# Reshaping a minibinder around a recombinase tryptophan

A tryptophan, with its broad aromatic face, was the landmark of this site on a resolvase/invertase-type recombinase catalytic domain-containing protein from Oscillospiraceae. A 74-residue minibinder met it and a nearby target helix with two helices of its own.

Target sequence: MMNRQSNKITALYCRVGGSCGDMDGLIRRNQMERLAGYAAGHGLQNSEFFCDWGIPGSTPERPEYQRMLREIEAGNVSDLIVVSINRLWREWEAGYEFFCSVLPNHDVTLHILQENSISTPQDLKDAAARYEELLALFQLESQRGGRK

Starting binder: LERILNKMIDTLNDMTKPFRGQGEPMAKFLVDMLLELGVVSSKEGEEMLNILVKAVREMEKELDKQAGYDDDDQ

A model of the two together, with the target as the first chain:
Amino acid sequence: MMNRQSNKITALYCRVGGSCGDMDGLIRRNQMERLAGYAAGHGLQNSEFFCDWGIPGSTPERPEYQRMLREIEAGNVSDLIVVSINRLWREWEAGYEFFCSVLPNHDVTLHILQENSISTPQDLKDAAARYEELLALFQLESQRGGRK
Amino acid sequence: LERILNKMIDTLNDMTKPFRGQGEPMAKFLVDMLLELGVVSSKEGEEMLNILVKAVREMEKELDKQAGYDDDDQ
Repeated sequence: MMNRQSNKITALYCRVGGSCGDMDGLIRRNQMERLAGYAAGHGLQNSEFFCDWGIPGSTPERPEYQRMLREIEAGNVSDLIVVSINRLWREWEAGYEFFCSVLPNHDVTLHILQENSISTPQDLKDAAARYEELLALFQLESQRGGRK
Repeated sequence: LERILNKMIDTLNDMTKPFRGQGEPMAKFLVDMLLELGVVSSKEGEEMLNILVKAVREMEKELDKQAGYDDDDQ
């Protein structure tokens, strides 16, 4: 008889894109300690680190980001915590699908420590809907101005 | 095009709160989209981008009070 109740993961994502030489250990530890402290302070359980050290935030080819993405898509993650949004994606166009589709469609709450912000899946869905309204306006205007 | 610009500003303001630091990249992405769709000329796109970046920076002034984040450690 297996007691199956595995709570969803609180994902703690860390990334540093370059090397700071001797400071690397301190920088990595500081980021990890801030995330762990936040999770503990908010009563978030089942914390798991996903850390991509020395990898830029401009590419999806980050092993721990990909592992985290698989857990999110499998429905195993309830909360994602980062120090700043740039830890996840440096550029908006590369990260848009993650922030506005992947997270809300898998019911992940986003916590950003630097912003002191918590974005629920509904908050992210609302932002996505507004963005999609804007894209629809772009398409309409393209049709109006396309050919004389 | 003023209606499009106003809608872009409104959308960027709404998205800047959950996505601080991404307002300028978002503005660039949106203007590039308008260029690709043929809605604006290259000159119009540059003018729109300048206006959008200014608006985003004004919104982000309040958000920058909590400095200290680590962005790629440059």

Nothing here was measured: every structure was modelled, and every effect on binding was judged by computation. Each variant was built from, and compared with, the best design so far. All substitutions were in the binder.

## The two helices and their connecting loop

The first variant was R20L + L37F. In the connecting loop, Arg20 formed a salt bridge with target Glu115, while Leu37 in helix 2 lay against target Phe138 and hydrogen-bonded through its backbone to Ser142. The variant was predicted to bind more weakly and was dropped. It could not be placed reliably, so either the lost charge or the added bulk may have been responsible.

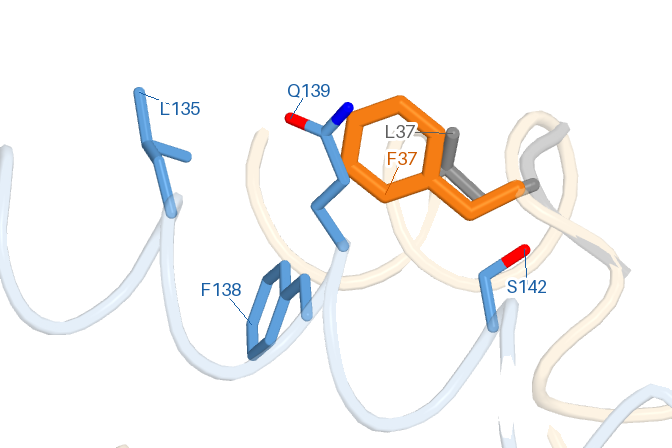
L37F near target Leu135, Phe138, Gln139 and Ser142, with the old side chain gray, the new one orange and target residues blue. These views use one predicted model apiece and draw its polar contacts as dashes; the text follows the consensus of the predictions, so the two can differ.

T11W + P18T altered helix 1, where Thr11 touched target Arg130 and Leu134, and Pro18 grazed Ile112, Ser117 and Ser119. Predicted binding hardly changed, and neither substitution was kept. Trp11 added target Tyr131, but the binder moved, parting its Met8 from Leu134 and its Met15 from Tyr131. Gains and losses may have cancelled.

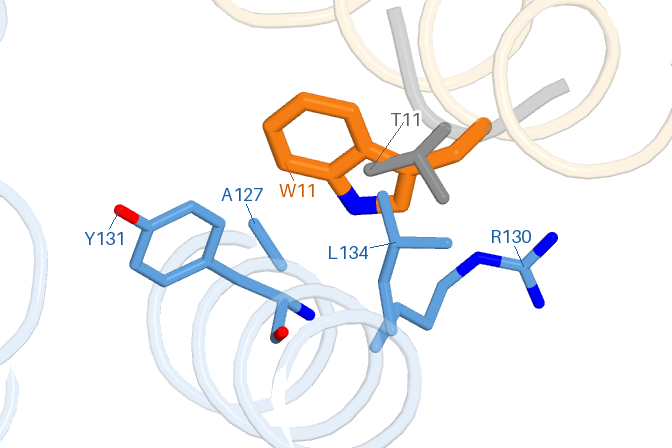
T11W beside target Ala127, Arg130, Tyr131 and Leu134.

P18I replaced that same lightly engaged proline on its own. This variant was predicted to bind more tightly and became the best design so far. Ile18 reached toward target Asp123, Leu124 and Ala127, though only lightly. A larger hydrophobic side chain probably suited the space, and restoring a backbone NH may have steadied the helix.

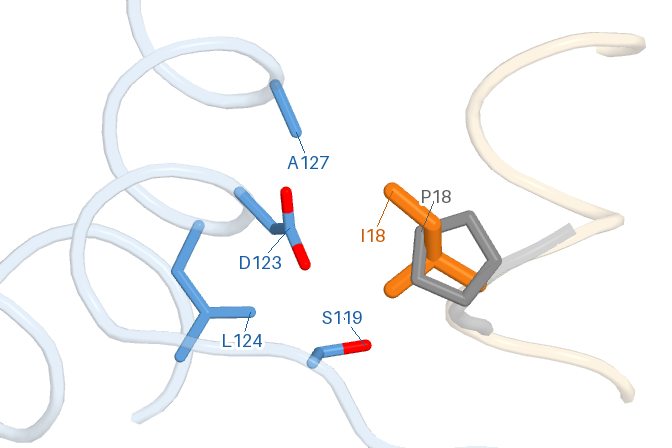
P18I with target Ser119, Asp123, Leu124 and Ala127.

I4Y + D73V combined Ile4, which rested on target Phe138 and Glu141 from early in helix 1, with Asp73, a tail residue without a lasting partner. Weaker binding was predicted, and the pair was discarded. Tyr4 exchanged Phe138 for Leu137, while Val73 remained free. Losing the phenylalanine contact was a plausible cause, although the tail change could have contributed.

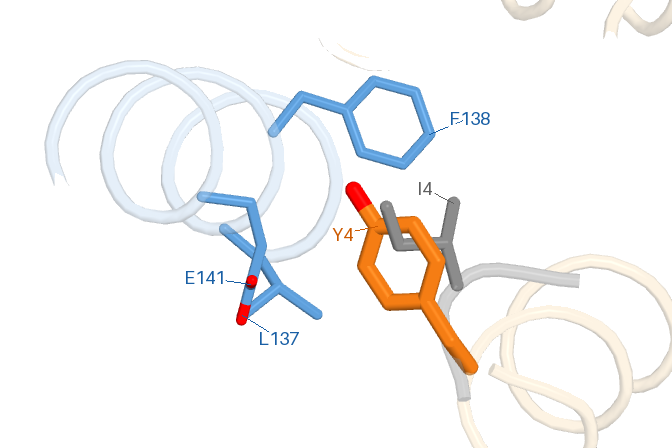
I4Y near target Leu137, Phe138 and Glu141.

I4H tested the isoleucine next to Phe138 and Glu141 alone. It too was predicted to bind more weakly, so Ile4 stayed. His4 hydrogen-bonded to Glu141 but left Phe138, and the binder repositioned, separating its Met15 from target Trp92 and its Phe19 from Ile85. The polar bond apparently could not repay the lost hydrophobic packing.

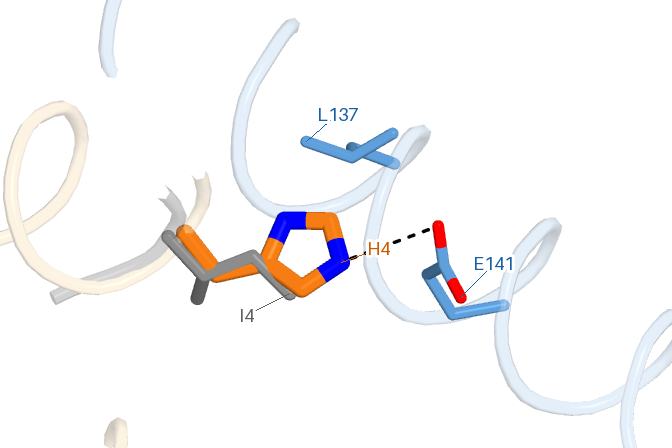
I4H with target Leu137 and Glu141, the old binder superimposed on the new pose.

## Around target Trp92

F19Y added a hydroxyl to the loop phenylalanine nestled among target Ile85, Trp92 and Phe99. The variant was predicted to bind more tightly and was carried forward. Tyr19 preserved that packing and hydrogen-bonded to the backbone of Phe99. The likely benefit was a polar bond gained without giving up the aromatic fit.

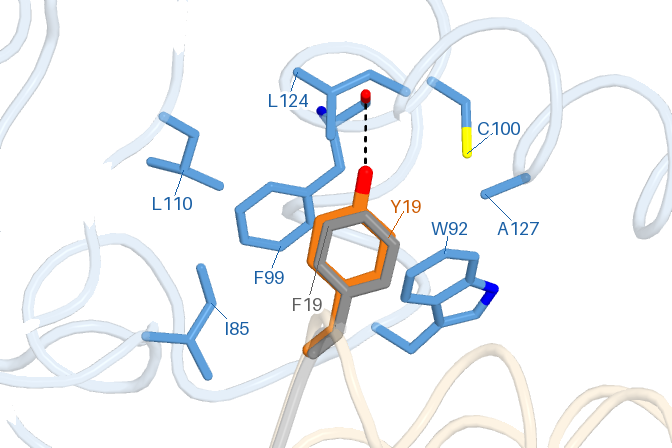
F19Y among target Ile85, Trp92, Phe99, Cys100, Leu110, Leu124 and Ala127.

In helix 2, P25G + F29N replaced a proline that skimmed target Trp92 and a phenylalanine that pressed against Trp92 and Glu93. Tighter binding was predicted, and both were adopted. Gly25 only brushed Trp92, and Asn29 lay loosely by Trp92, Glu93 and Tyr131. The contacts did not explain the gain. Smaller residues might have eased crowding, but neither was tested separately.

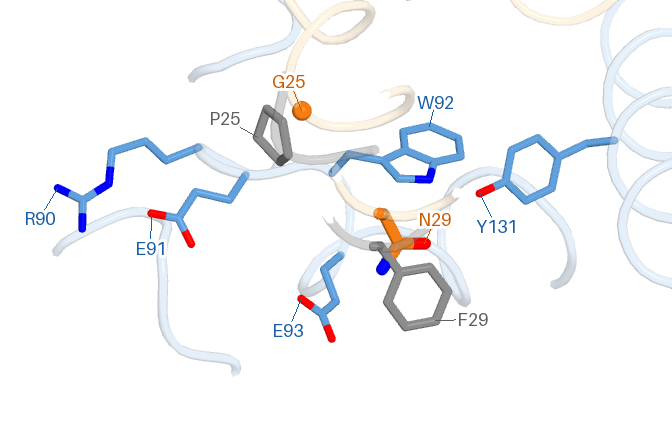
P25G + F29N near target Arg90, Glu91, Trp92, Glu93 and Tyr131.

## The tail and the target's Phe138 helix

Q66N shortened a tail glutamine that had no regular contact with the target. The prediction was essentially unchanged, and the variant was set aside. Asn66 was equally unattached, consistent with a position contributing little.

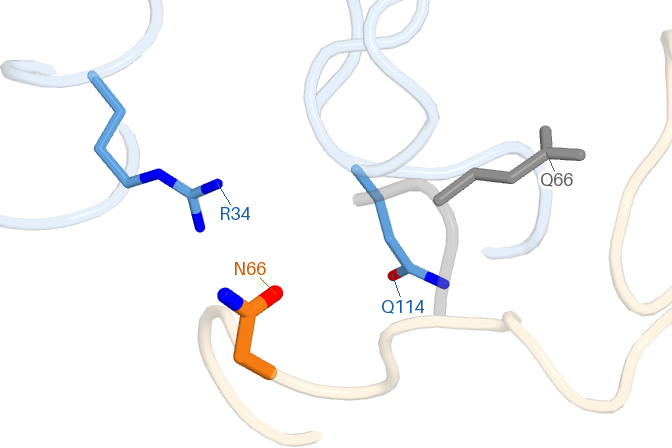
Q66N with target Arg34 and Gln114, the old binder superimposed on the new pose.

I4K + L34Y changed two residues bordering target Phe138: Ile4, which also touched Glu141, and Leu34 in helix 2. This pair was predicted to bind far more weakly and was rejected. Lys4 made a salt bridge with Glu141, and Tyr34 hydrogen-bonded to the backbone of target Leu134. Binder Met8 and Leu30 picked up contacts, but Thr11 lost target Tyr131, Ile18 lost Leu124 and Met33 lost Phe138. The new polar bonds seemed to come at the expense of the wider fit.

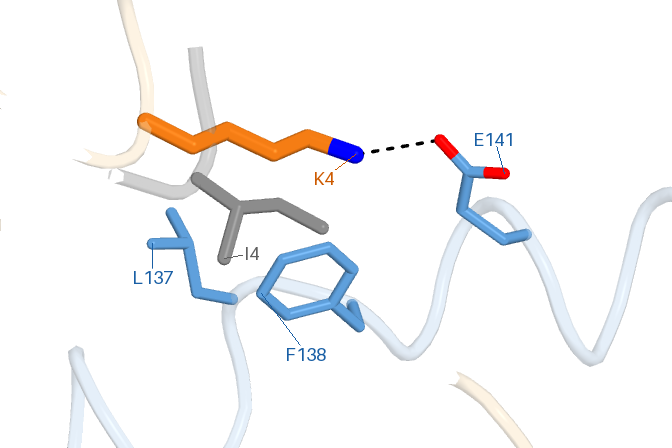
I4K beside target Leu137, Phe138 and Glu141.

M8V + Q66N paired the same tail substitution with a change to Met8, which lay on target Leu134 and Phe138 from helix 1. The result, predicted to bind more tightly, became the best design so far. Val8 kept both partners, and Asn66 just reached target Gln114. Because Q66N alone had made no clear difference, valine was the likelier source of the gain, perhaps by making the same contacts with a smaller, less flexible side chain.

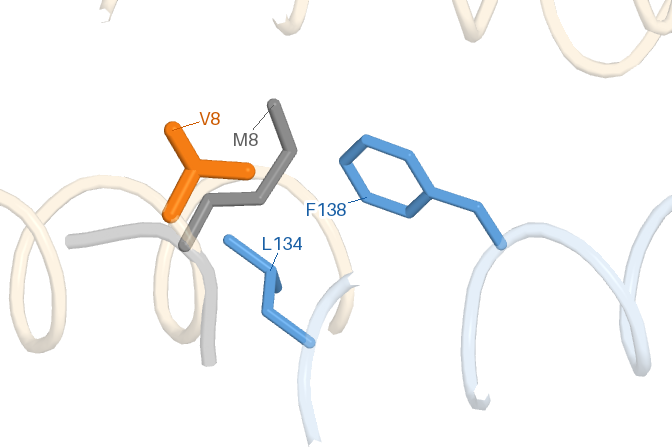
M8V against target Leu134 and Phe138.

## The loop and the length of helix 2

Y19E + L63F replaced the tyrosine held by target Ile85, Trp92 and Phe99, along with a tail leucine that glanced off Glu115. Predicted binding fell sharply, and the variant was abandoned. No dependable arrangement of the complex emerged. Putting a charge in place of a ring among hydrophobic residues was the likely problem, though L63F could not be excluded.

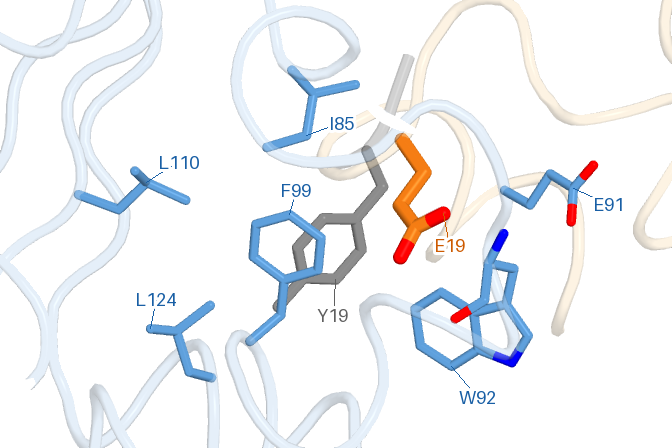
Y19E with target Ile85, Glu91, Trp92, Phe99, Leu110 and Leu124.

Q22L changed a glutamine at the start of helix 2 that touched target Ile85 and Trp92 and hydrogen-bonded to the backbones of Trp89 and Trp92. The variant was predicted to bind about as tightly, and Gln22 remained. Leu22 extended the packing to Glu91 and Phe99, but the glutamine's hydrogen bonds disappeared, as did the one from binder Tyr19. This looked like an even trade.

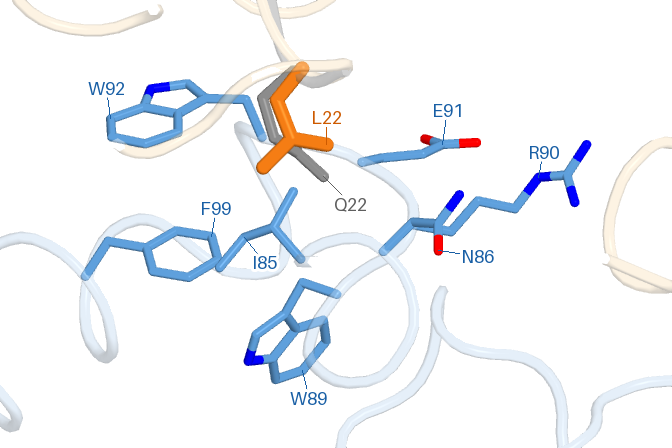
Q22L among target Ile85, Asn86, Trp89, Arg90, Glu91, Trp92 and Phe99.

L34Y + Q74T revisited the leucine on target Phe138, this time with the binder's unengaged terminal glutamine. Much weaker binding was predicted, and neither was retained. Tyr34 again bonded to the Leu134 backbone, while Thr74 found no partner. Binder Ile4 gained Phe138 and Thr11 gained Arg130, but Val8 lost Phe138, Thr11 lost Tyr131 and Ile18 lost Leu124. Similar losses in both Tyr34 variants suggested that the ring was too bulky here.

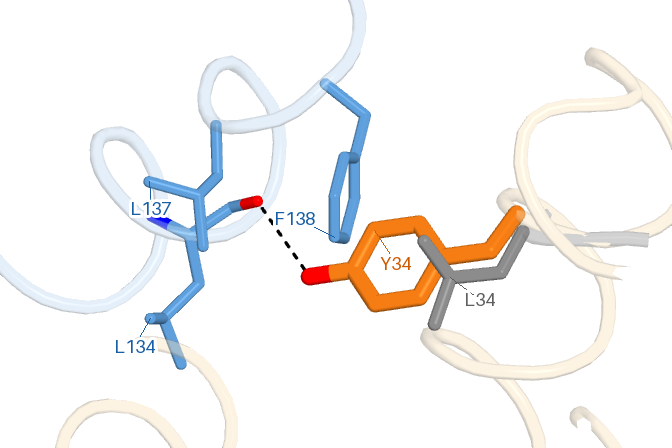
L34Y near target Leu134, Leu137 and Phe138.

R20E + M33P reversed the charge facing target Glu115 and replaced a helix 2 methionine resting on Leu135 and Phe138. The variant was predicted to bind far more weakly and went no further. Its position on the target was uncertain. Glutamate could have repelled Glu115, and proline could have broken the helix.

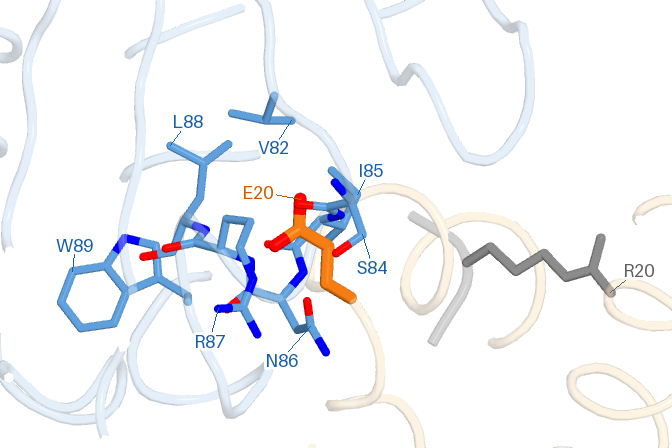
R20E with target Val82 and Ser84 through Trp89, the variant superimposed on the earlier design's pose.

D14M + L30W involved helix 1's Asp14, salt-bridged to target Arg130, and helix 2's Leu30, seated against Tyr131, Leu134 and Phe138. A large loss of binding was predicted, so both original residues stayed. Met14 touched Ala127 and Arg130 without the charge pairing, and Trp30 kept the leucine's partners. However, binder Val8 left Leu134, Thr11 left Tyr131 and Tyr19 lost its hydrogen bond. Crowding, the missing salt bridge or both may have been the cause.

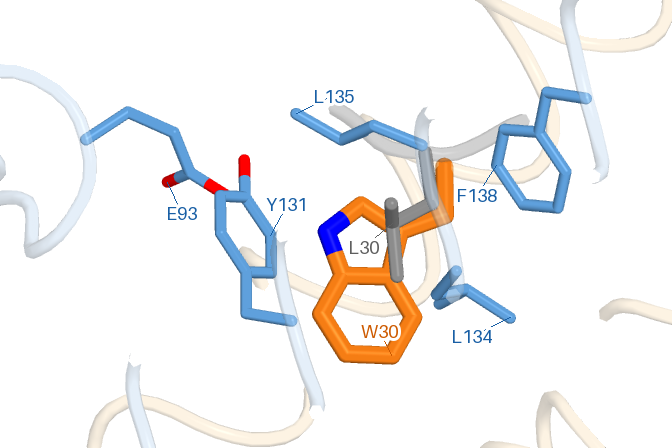
L30W beside target Glu93, Tyr131, Leu134, Leu135 and Phe138.

## The tail near target Ile27

Y69T shrank a tail tyrosine that leaned on target Ile27. Predicted binding held level, and the substitution was not kept. Thr69 lost its hold on the target, while binder Asp73 formed salt bridges with Arg15 and Arg87, suggesting a tail able to settle elsewhere.

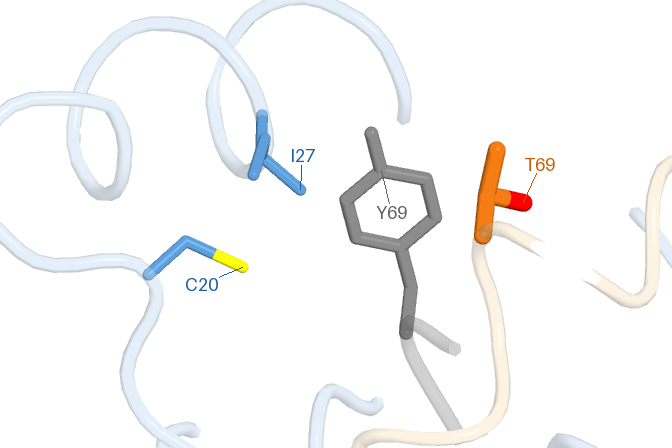
Y69T with target Cys20 and Ile27.

Y69W enlarged the same ring next to Ile27. Again no clear change in binding was predicted, and tyrosine stayed. Trp69 had no steady partner, but binder Asp71 met target Val16 and paired with Arg87. The acidic tail appeared to compensate for either replacement.

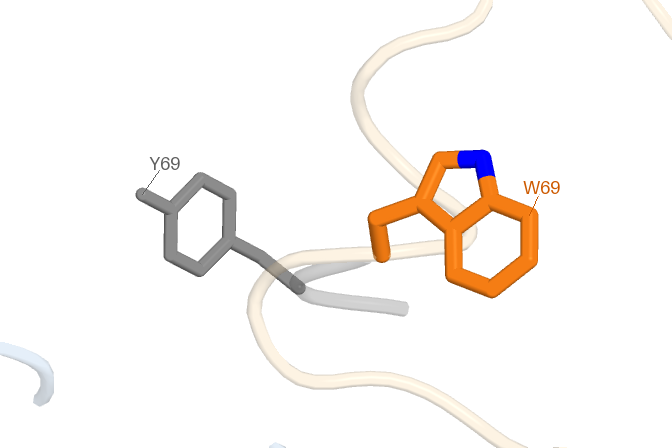
Y69W, the old binder superimposed on the new pose, with no target residue close enough to draw.

## What the target wanted

The best design overall carried M8V + P18I + F19Y + P25G + F29N + Q66N. It had a confidently modelled interface and was predicted to bind far more tightly than the starting binder.

Final binder: LERILNKVIDTLNDMTKIYRGQGEGMAKNLVDMLLELGVVSSKEGEEMLNILVKAVREMEKELDKNAGYDDDDQ

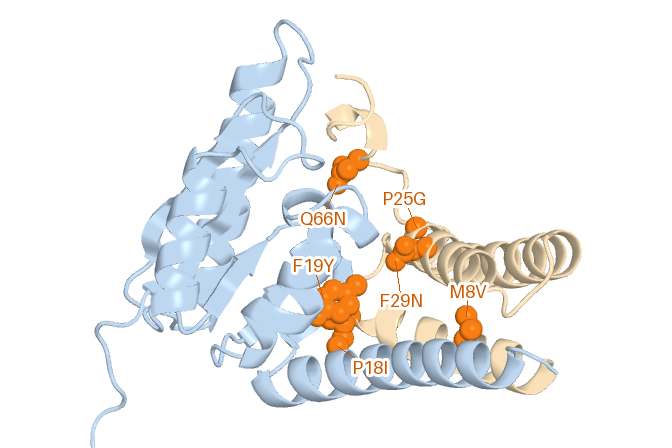
The final complex, with the target pale blue, the binder pale orange and the substituted side chains as orange spheres.

Around target Trp92, the predictions favored binder Tyr19, combining aromatic packing with a hydrogen bond to the Phe99 backbone, supported by Met15, Met26 and a hydrophobic Ile18 against target Leu124. Position 22 accepted glutamine or leucine, and the smaller Gly25 and Asn29 were favored as a pair.

Along the target helix bearing Tyr131, Leu134 and Phe138, they favored aliphatic side chains: binder Ile4, Val8, Leu30, Met33, Leu34 and Leu37. The salt bridges from binder Asp14 to target Arg130 and from binder Arg20 to target Glu115 seemed worth preserving, while the tail offered little to gain.

The predictions argued against histidine at binder position 4 and, on evidence from paired substitutions only, against tyrosine or lysine there, aromatic bulk at 30, 34 or 37, a negative charge at 19 or 20, and proline at 33. New polar bonds were favored when the surrounding hydrophobic fit survived.